# Side-chain changes in a minibinder against a Pseudomonas GNAT acetyltransferase

A loop tryptophan is the most distinctive residue of this site on a Pseudomonas GNAT family N-acetyltransferase. The site also includes a helix bearing charged and nonpolar side chains, and strands bearing leucines. Every structure and binding outcome here was computed, and none was measured.

Target sequence: MDTLRPYTLADRDLCLAIFDSNVPHYFDPIERERFSSFLMAPLGHYFVVERDGEVVACGGYLVLSDPSVAELTWGMVKNDRHGGGLGRFLTQARLDVMKSLPGVTRAYINTSQRVQGFYSTIGFAVTSVEVDGHGRGIDSVKMELTIS

Starting binder, 81 residues: MYRMGINEIPIVVKQIRELIEEYRASTDPAEKKDARERAKFLYKMLKKAVREDKGLGDKLPEFLKAIEEFKKAIEEMEAEQ

The predicted pose of the binder on its target:
Amino acid sequence: MDTLRPYTLADRDLCLAIFDSNVPHYFDPIERERFSSFLMAPLGHYFVVERDGEVVACGGYLVLSDPSVAELTWGMVKNDRHGGGLGRFLTQARLDVMKSLPGVTRAYINTSQRVQGFYSTIGFAVTSVEVDGHGRGIDSVKMELTIS
Amino acid sequence: MYRMGINEIPIVVKQIRELIEEYRASTDPAEKKDARERAKFLYKMLKKAVREDKGLGDKLPEFLKAIEEFKKAIEEMEAEQ
Repeated sequence: MDTLRPYTLADRDLCLAIFDSNVPHYFDPIERERFSSFLMAPLGHYFVVERDGEVVACGGYLVLSDPSVAELTWGMVKNDRHGGGLGRFLTQARLDVMKSLPGVTRAYINTSQRVQGFYSTIGFAVTSVEVDGHGRGIDSVKMELTIS
Repeated sequence: MYRMGINEIPIVVKQIRELIEEYRASTDPAEKKDARERAKFLYKMLKKAVREDKGLGDKLPEFLKAIEEFKKAIEEMEAEQ
């Protein structure tokens, strides 16, 4: 049974371990310090996914300065749990929350070429690409989905 | 992915205010500690961002006022330990 619950500081080391399990294929190790700092005081709302009492995924959202747009932030699944529906669960759960927010009409994500296919299956469309934008070999792929 | 590279200062200001309110409303020492530490961390980031961003223009006085407000609130939280 998969459940989404609010992140607390007690989850920080578990979330870092999930990040580490996805290095280097999905995240450049240079990003670890940025994620570690984010976890000390997450902007917006951050969550973990529990399966059978284990934290197996994490991710959040942030309503941007343009309040019609909410960004999906720092979404990841423990590496040995990929392909089991957790990524779709985490993404859909966050999108469902965004749909409930008055005035939010678009979801935004800055992801990579390694993950963009997954977000395309949900309905996100690419809006721009910056080669090596997340570090050497990992492009910055910006995507959006209308959720009104 | 880390997105703090641009003009997120108003979002940070709002979130620091929310954390201060959470601290003041809670009676649970662990919740109060969590709110205090998060507010302190974001306050440090806010001060750095405001000091280093030359493009704030007409909004600079507003942000300096928020920084002073948060300084006083954080000093009160530290004194209550």

The starting binder met the target through its N-terminal loop and first two helices. Each variant was made from the best design so far and compared with it.

## E8F + Q15E

In the binder's first helix, Glu8 grazed target Ser65, while Gln15 lay against target Leu43 and hydrogen-bonded to the backbone of Pro42 and Gly44. The variant's predicted hold was looser, and it was dropped. No reliable pose emerged. Glutamate cannot donate hydrogen bonds as glutamine does, which may have contributed.

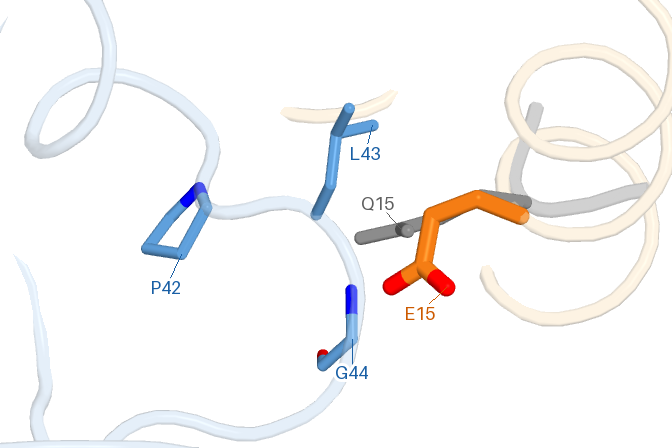
Q15E near target Pro42, Leu43 and Gly44, with the old side chain gray, the new one orange and target residues blue. These views use one predicted model apiece and draw its polar contacts as dashes; only those that persist from model to model count as bonds in the text.

## M1R + F41N

Binder Met1 touched target His134, and Phe41, in the second helix, covered target Ser37, Met40 and Ala41. Predicted engagement persisted about unchanged, so the starting design stayed. Arg1 gained a salt bridge to target Glu31 and hydrogen bonds to Tyr26 and His134. Asn41 hydrogen-bonded to the target's Met40 backbone but covered less surface, so gains and losses may have cancelled.

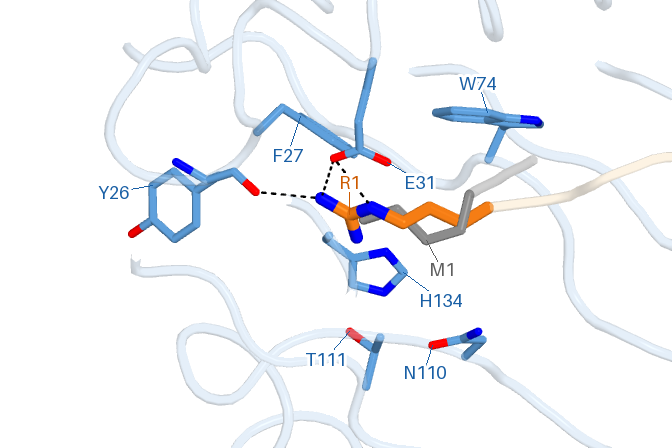
M1R near target Tyr26, Phe27, Glu31, Trp74 and His134.

## M1Q + Y2H + R38L

Binder Met1 met target His134, Tyr2 leaned on target Arg34 with a backbone hydrogen bond, and Arg38, in the second helix, touched target Ala41. The modelled complex appeared less stable, and the changes were discarded. Without a dependable pose, the cause remained unclear.

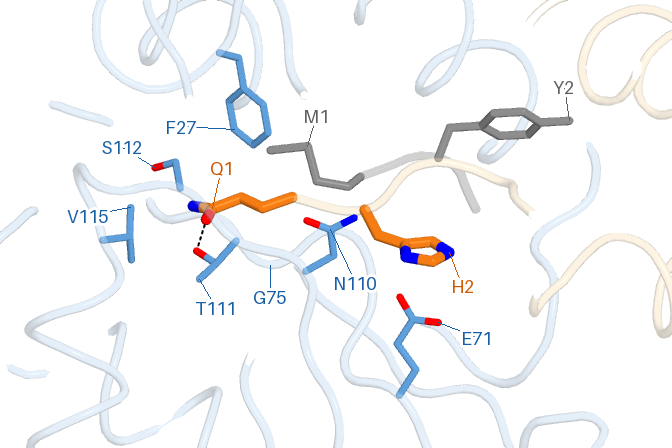
M1Q + Y2H near target Phe27, Glu71, Gly75 and Asn110.

## R38Q + F41L

Binder Arg38 and Phe41 both touched target Ala41, with the ring also spanning Ser37 and Met40. From the model, this pair likely diminished binding, and it was not kept. The binder could not be placed with confidence. Leucine may have suited this patch less well than a flat ring.

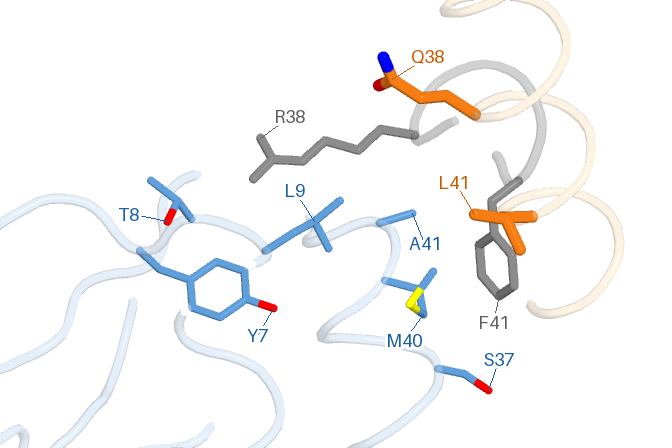
R38Q + F41L near target Ser37, Met40 and Ala41.

## D34R + R38A + L42I

Along the binder's second helix, Asp34 brushed target Leu9, and Arg38 and Leu42 rested on target Ala41. The predicted hold was looser, leaving the starting design in place. No convincing pose was available to explain why.

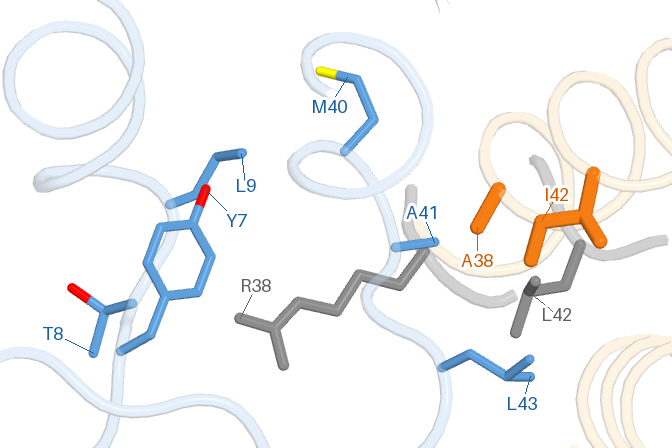
R38A + L42I near target Met40, Ala41 and Leu43.

## M1F + Y2W + E8P

Binder Met1 and Tyr2 contacted target His134 and Arg34 respectively, and Glu8 skimmed target Ser65. Predicted engagement intensified, making this the best design so far. The binder shifted, bringing Trp2 against target Phe38 and Arg3 against target Phe27, Glu31 and Trp74. Phe1 and Pro8 made no lasting contact, so the benefit plausibly came from reseating the loop among the target's aromatic rings.

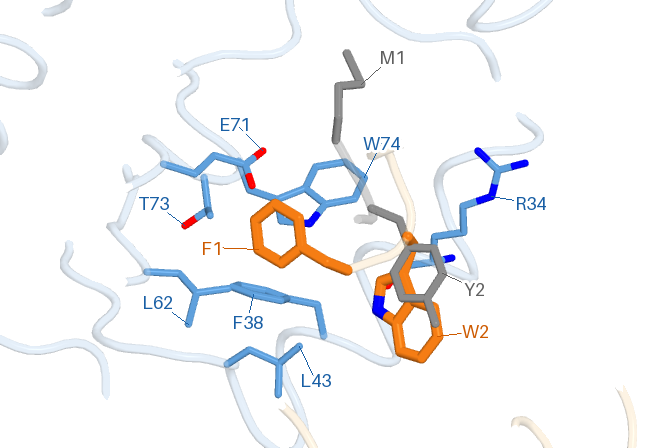
M1F + Y2W near target Arg34, Phe38, Thr73 and Trp74.

## P8E + L42Q + K48Q

Binder Pro8 and Lys48 had no persistent contacts, while Leu42 lay on target Ala41 and Leu43. The modelled complex appeared more stable, and all three changes were carried forward.

The pose moved again. Gln42 hydrogen-bonded to the target's Ala41 backbone, which leucine's side chain could not do. Gln48 met target Arg34, where a neutral amide probably fitted better than another positive charge. Glu8 touched target Leu64, though near the like-charged Glu71. Binder Phe1 reached target Phe27, Trp74 and Ser112, while Arg3 lost its recent packing.

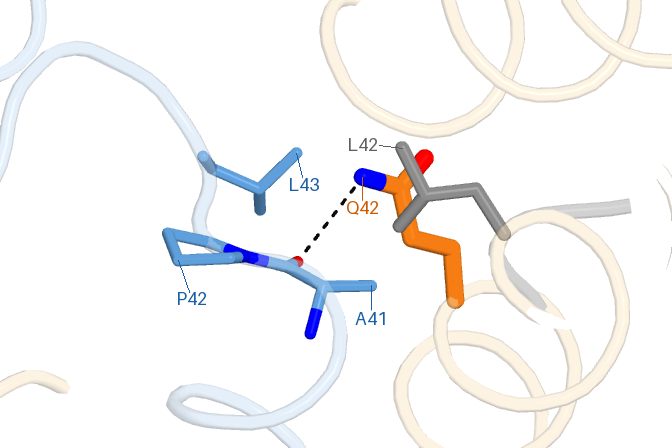
L42Q near target Ala41, Pro42 and Leu43.

## I11V + R38K

Binder Ile11, in the first helix, sat on target strand residues Leu62 and Leu64, and Arg38 touched target Ala41. The model suggested that these changes enhanced binding, and both were kept. Val11 retained Leu64 and Lys38 retained Ala41, while binder Phe1 lost its links to target Trp74 and Ser112. The contacts did not explain the gain.

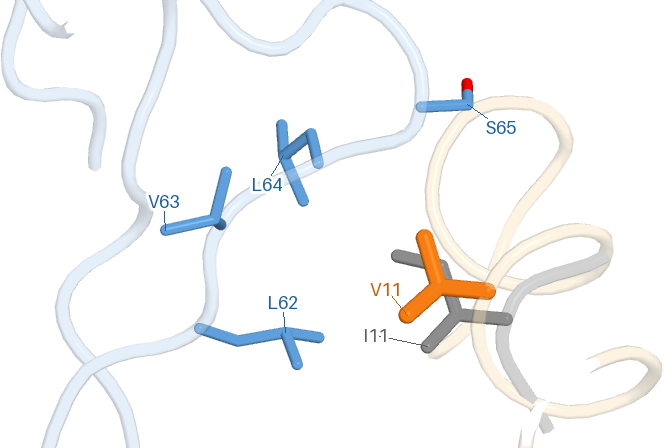
I11V near target Leu62, Val63, Leu64 and Ser65.

## N7A + E8V

The backbone of binder Asn7, just before the first helix, hydrogen-bonded to target Ser65. Binder Glu8 lay against target Leu64 and Glu71. The predicted hold was looser, and the variant was set aside. Ala7 lost the hydrogen bond, and Val8 met target Leu62 instead. Removing the charge conflict apparently did not make up for the altered seating.

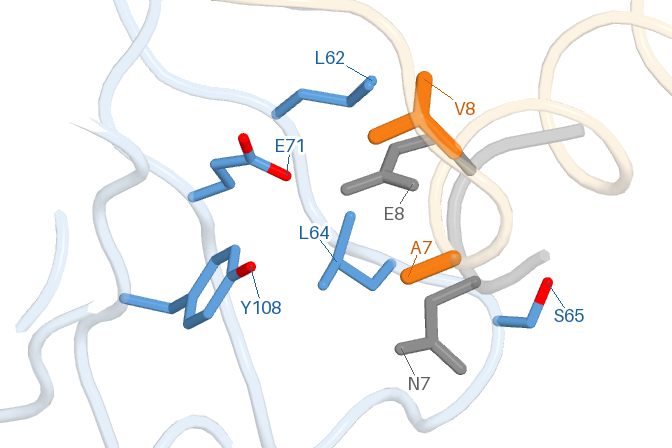
N7A + E8V near target Leu62, Leu64, Ser65 and Glu71.

## M45W + Q48D

In the binder's second helix, Met45 spanned target Ser37, Phe38 and Leu43, and Gln48 lightly touched target Glu33 and Arg34. Predicted engagement waned sharply, so neither change was kept. Trp45 lost Ser37, Asp48 found no steady partner, and binder Glu8 and Gln42 lost packing. The rigid indole may have fitted poorly where methionine could flex, and aspartate brought a like charge toward target Glu33.

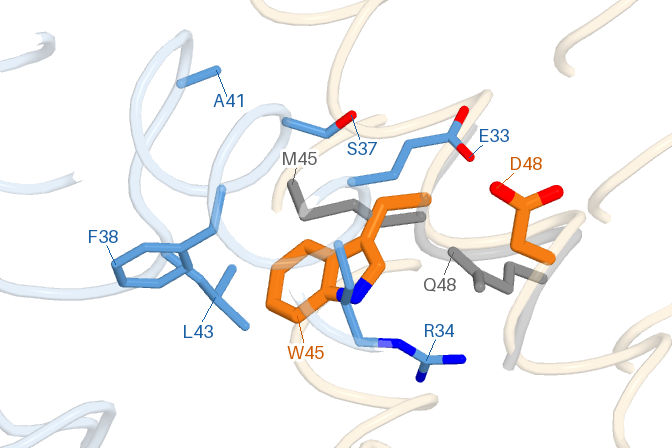
M45W + Q48D near target Glu33, Arg34, Ser37, Phe38 and Leu43.

## E8K + K44L + E52T

Binder Glu8 sat by target Leu64 and Glu71. In the second helix, Lys44 and Glu52 formed salt bridges with target Glu33 and Arg34 respectively. The modelled complex appeared far less stable and was discarded. Lys8 paired with Glu71, but both helix salt bridges vanished, as did binder Trp2's hydrogen bond to Glu71. Those losses probably outweighed the new pairing.

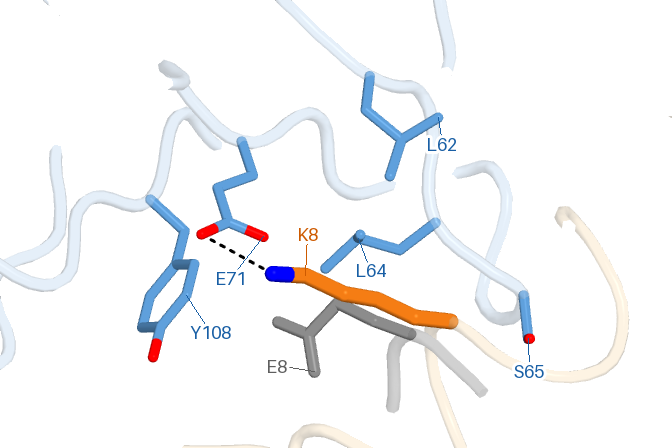
E8K near target Leu62, Leu64 and Glu71.

## R3P + Q48R + E52I

Binder Arg3 paired with target Glu31 close to Arg34, Gln48 grazed target Glu33 and Arg34, and Glu52 paired with Arg34. From the model, these changes likely diminished binding greatly, and they were dropped. No trustworthy pose was found. Removing two salt bridges while adding positive charge near target Arg34 was a plausible cause.

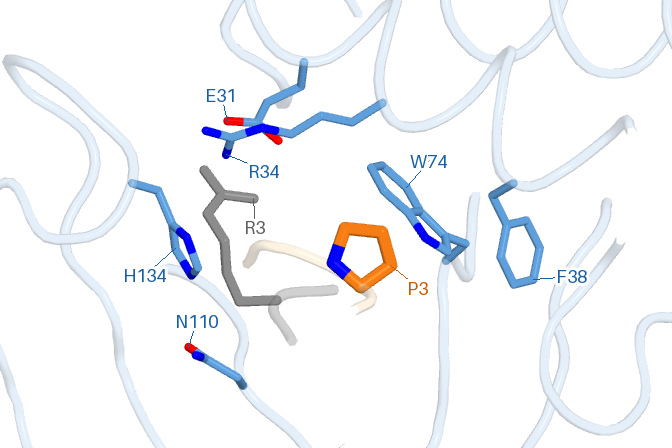
R3P near target Glu31, Arg34, Trp74 and His134.

## F1M + W2M

Binder Phe1 touched target Phe27, Glu31, His134 and Ile138. Binder Trp2 contacted target Phe38, Leu43, Thr73 and Trp74, and hydrogen-bonded to Glu71. The predicted hold was firmer, and both methionines were carried forward. Met1 lay against target Phe27, Trp74 and His134, while Met2 kept most of the tryptophan's neighbours without its hydrogen bond. Flexible nonpolar chains may have settled more easily among the target's rings.

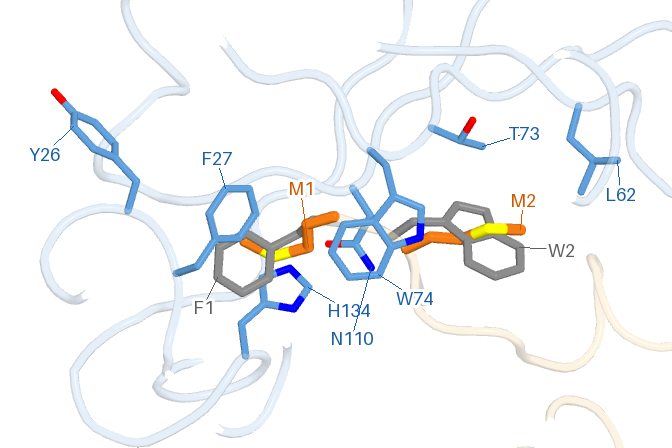
F1M + W2M near target Phe27, Thr73, Trp74 and His134.

## N7Q + Q15S + F41Y

Binder Asn7 made backbone hydrogen bonds to target Ser65, Gln15 now only brushed the area around target Leu43, and Phe41 rested on target Met40. Predicted engagement intensified, and this became the best design so far. Gln7 kept the bonds and added target Leu64, Tyr41 added target Ser37, and Ser15 remained marginal. The longer side chains at binder positions 7 and 41 may have helped, although binder Met2, Met4 and Met45 lost target Leu43.

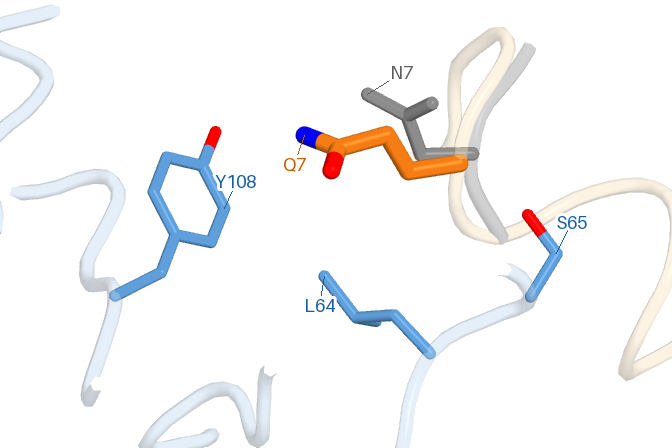
N7Q near target Leu64, Ser65 and Tyr108.

## M1Q + E52P

Binder Met1 lay against target Phe27 and His134, and Glu52 paired with target Arg34. The modelled complex appeared less stable and was not kept. Gln1 preserved both contacts and added hydrogen bonds to target Tyr26 and His134. Pro52 lost the salt bridge and could have strained the helix, making it the likelier cause.

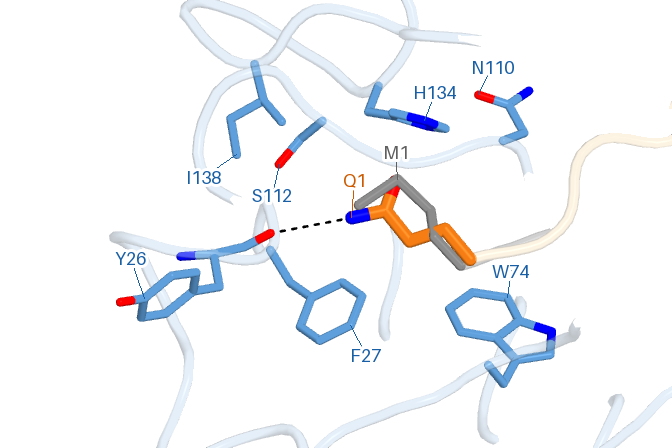
M1Q near target Tyr26, Phe27 and His134.

## Q7Y + Y41L

Binder Gln7 contacted target Leu64 and Ser65, and Tyr41 covered target Ser37 and Met40. The model indicated much diminished binding, so both changes were discarded. Tyr7 met target Tyr108 instead, the Ser65 hydrogen bonds disappeared, and binder Glu8 left target Leu64. Leu41 traded target Ser37 for Ala41. Poorer seating at either patch could have been responsible.

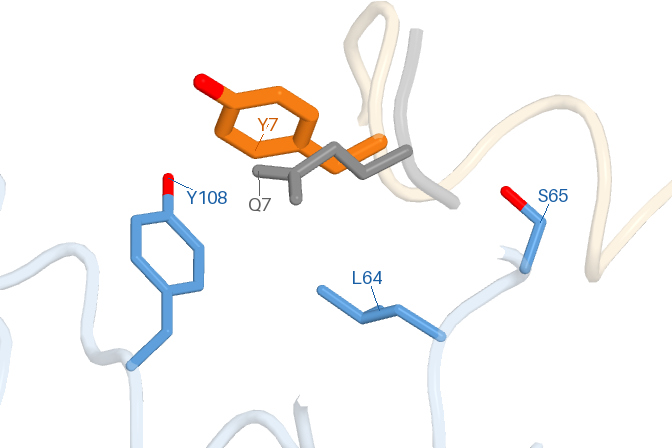
Q7Y near target Leu64, Ser65 and Tyr108.

## R3Q + P10N + Y41W

Binder Arg3 paired with target Glu31, hydrogen-bonded to Gly133 and touched His134. Binder Pro10 met target Ser65, and Tyr41 covered target Ser37 and Met40. The predicted hold was neither firmer nor looser, and the best design so far stayed. Gln3 kept only His134, Asn10 grazed Ser65, and Trp41 matched the tyrosine's contacts. Binder Gln7 lost its Ser65 bonds. Relief of the repulsion between binder Arg3 and target Arg34 may have offset the losses.

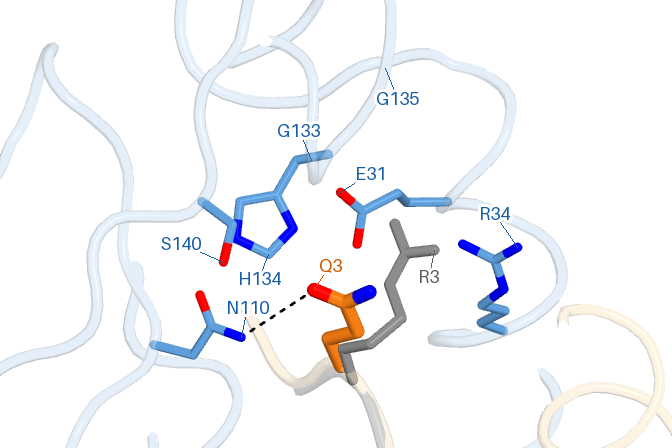
R3Q near target Glu31, Arg34, Gly133 and His134.

## E8D + V11I + M45G

Binder Glu8 touched target Leu64 and Glu71, Val11 met target Leu62, Leu64 and Ser65, and Met45 lay on target Ser37 and Phe38. Predicted engagement waned steeply, and the variant was dropped. The binder shifted, Asp8 hydrogen-bonded to Ser65, and Ile11 kept only Leu62. Gly45 had no steady contact, and binder Met1 and Met2 lost aromatic partners. Glycine removes packing and favors helices poorly, so it may have unsettled the interface.

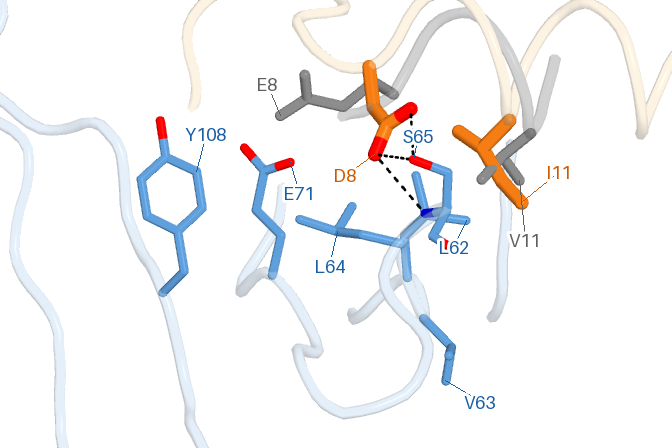
E8D + V11I near target Leu62, Leu64, Ser65 and Glu71.

## E8Y + Y41L + Q48L

Binder Glu8 touched target Leu64 and Glu71, Tyr41 covered target Ser37 and Met40, and Gln48 met target Arg34. The modelled complex appeared far less stable and was discarded. No credible pose remained to assign a cause, though every variant with binder Leu41 had fared worse.

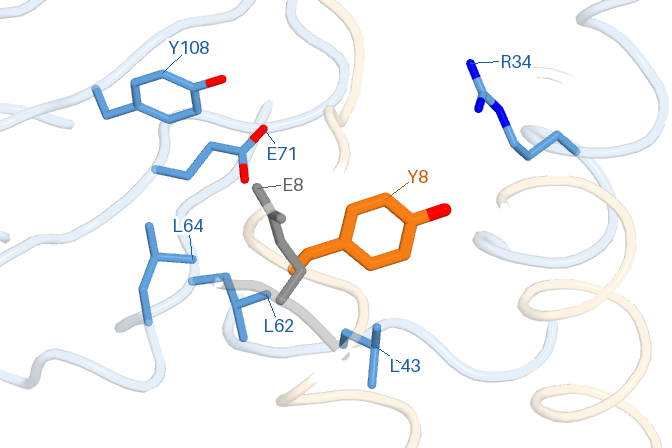
E8Y near target Leu62, Leu64, Glu71 and Tyr108.

## The resulting design and the target's preferences

The overall best was the N7Q + Q15S + F41Y variant, which differed from the start by Y2M + N7Q + I11V + Q15S + R38K + F41Y + L42Q + K48Q. Its interface was modelled with confidence, and it was predicted to bind far better than the starting design.

Final binder: MMRMGIQEIPVVVKSIRELIEEYRASTDPAEKKDAREKAKYQYKMLKQAVREDKGLGDKLPEFLKAIEEFKKAIEEMEAEQ

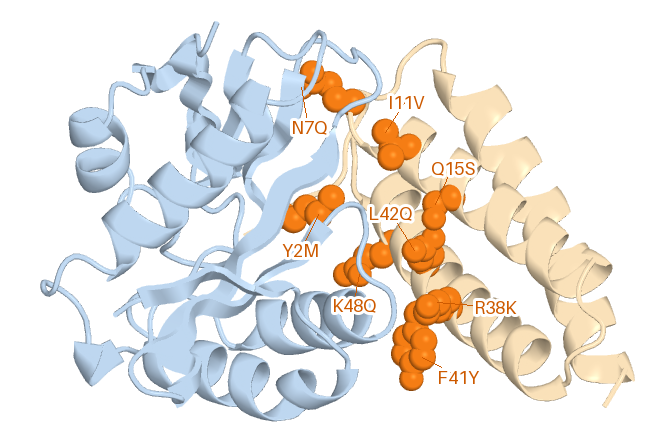
The final complex, with the target pale blue, the binder pale orange and side chains that differ from the start as orange spheres.

No change was tested alone, so these preferences are inferences. The predictions favored methionines at binder positions 1 and 2, against target Phe27, Phe38, Trp74 and His134. Along the target's Leu62 to Ser65 stretch, they favored binder Gln7, Glu8 and a compact Val11, despite the nearby target Glu71.

On the binder's second helix, they favored Lys38 and a hydrogen-bonding Gln42 at target Ala41, an aromatic ring at position 41 over target Ser37 and Met40, and a flexible Met45 against target Phe38. The target's Glu33 and Arg34 were best matched by oppositely charged binder Lys44 and Glu52, with a neutral Gln48 between them. Binder positions 3 and 10 seemed more tolerant, accepting glutamine and asparagine in one variant.

The predictions argued against leucine at binder position 41, tyrosine at 7, tryptophan or glycine at 45, and giving up the salt bridge at 52. New polar contacts did not rescue variants that also gave up Met45 or Glu52.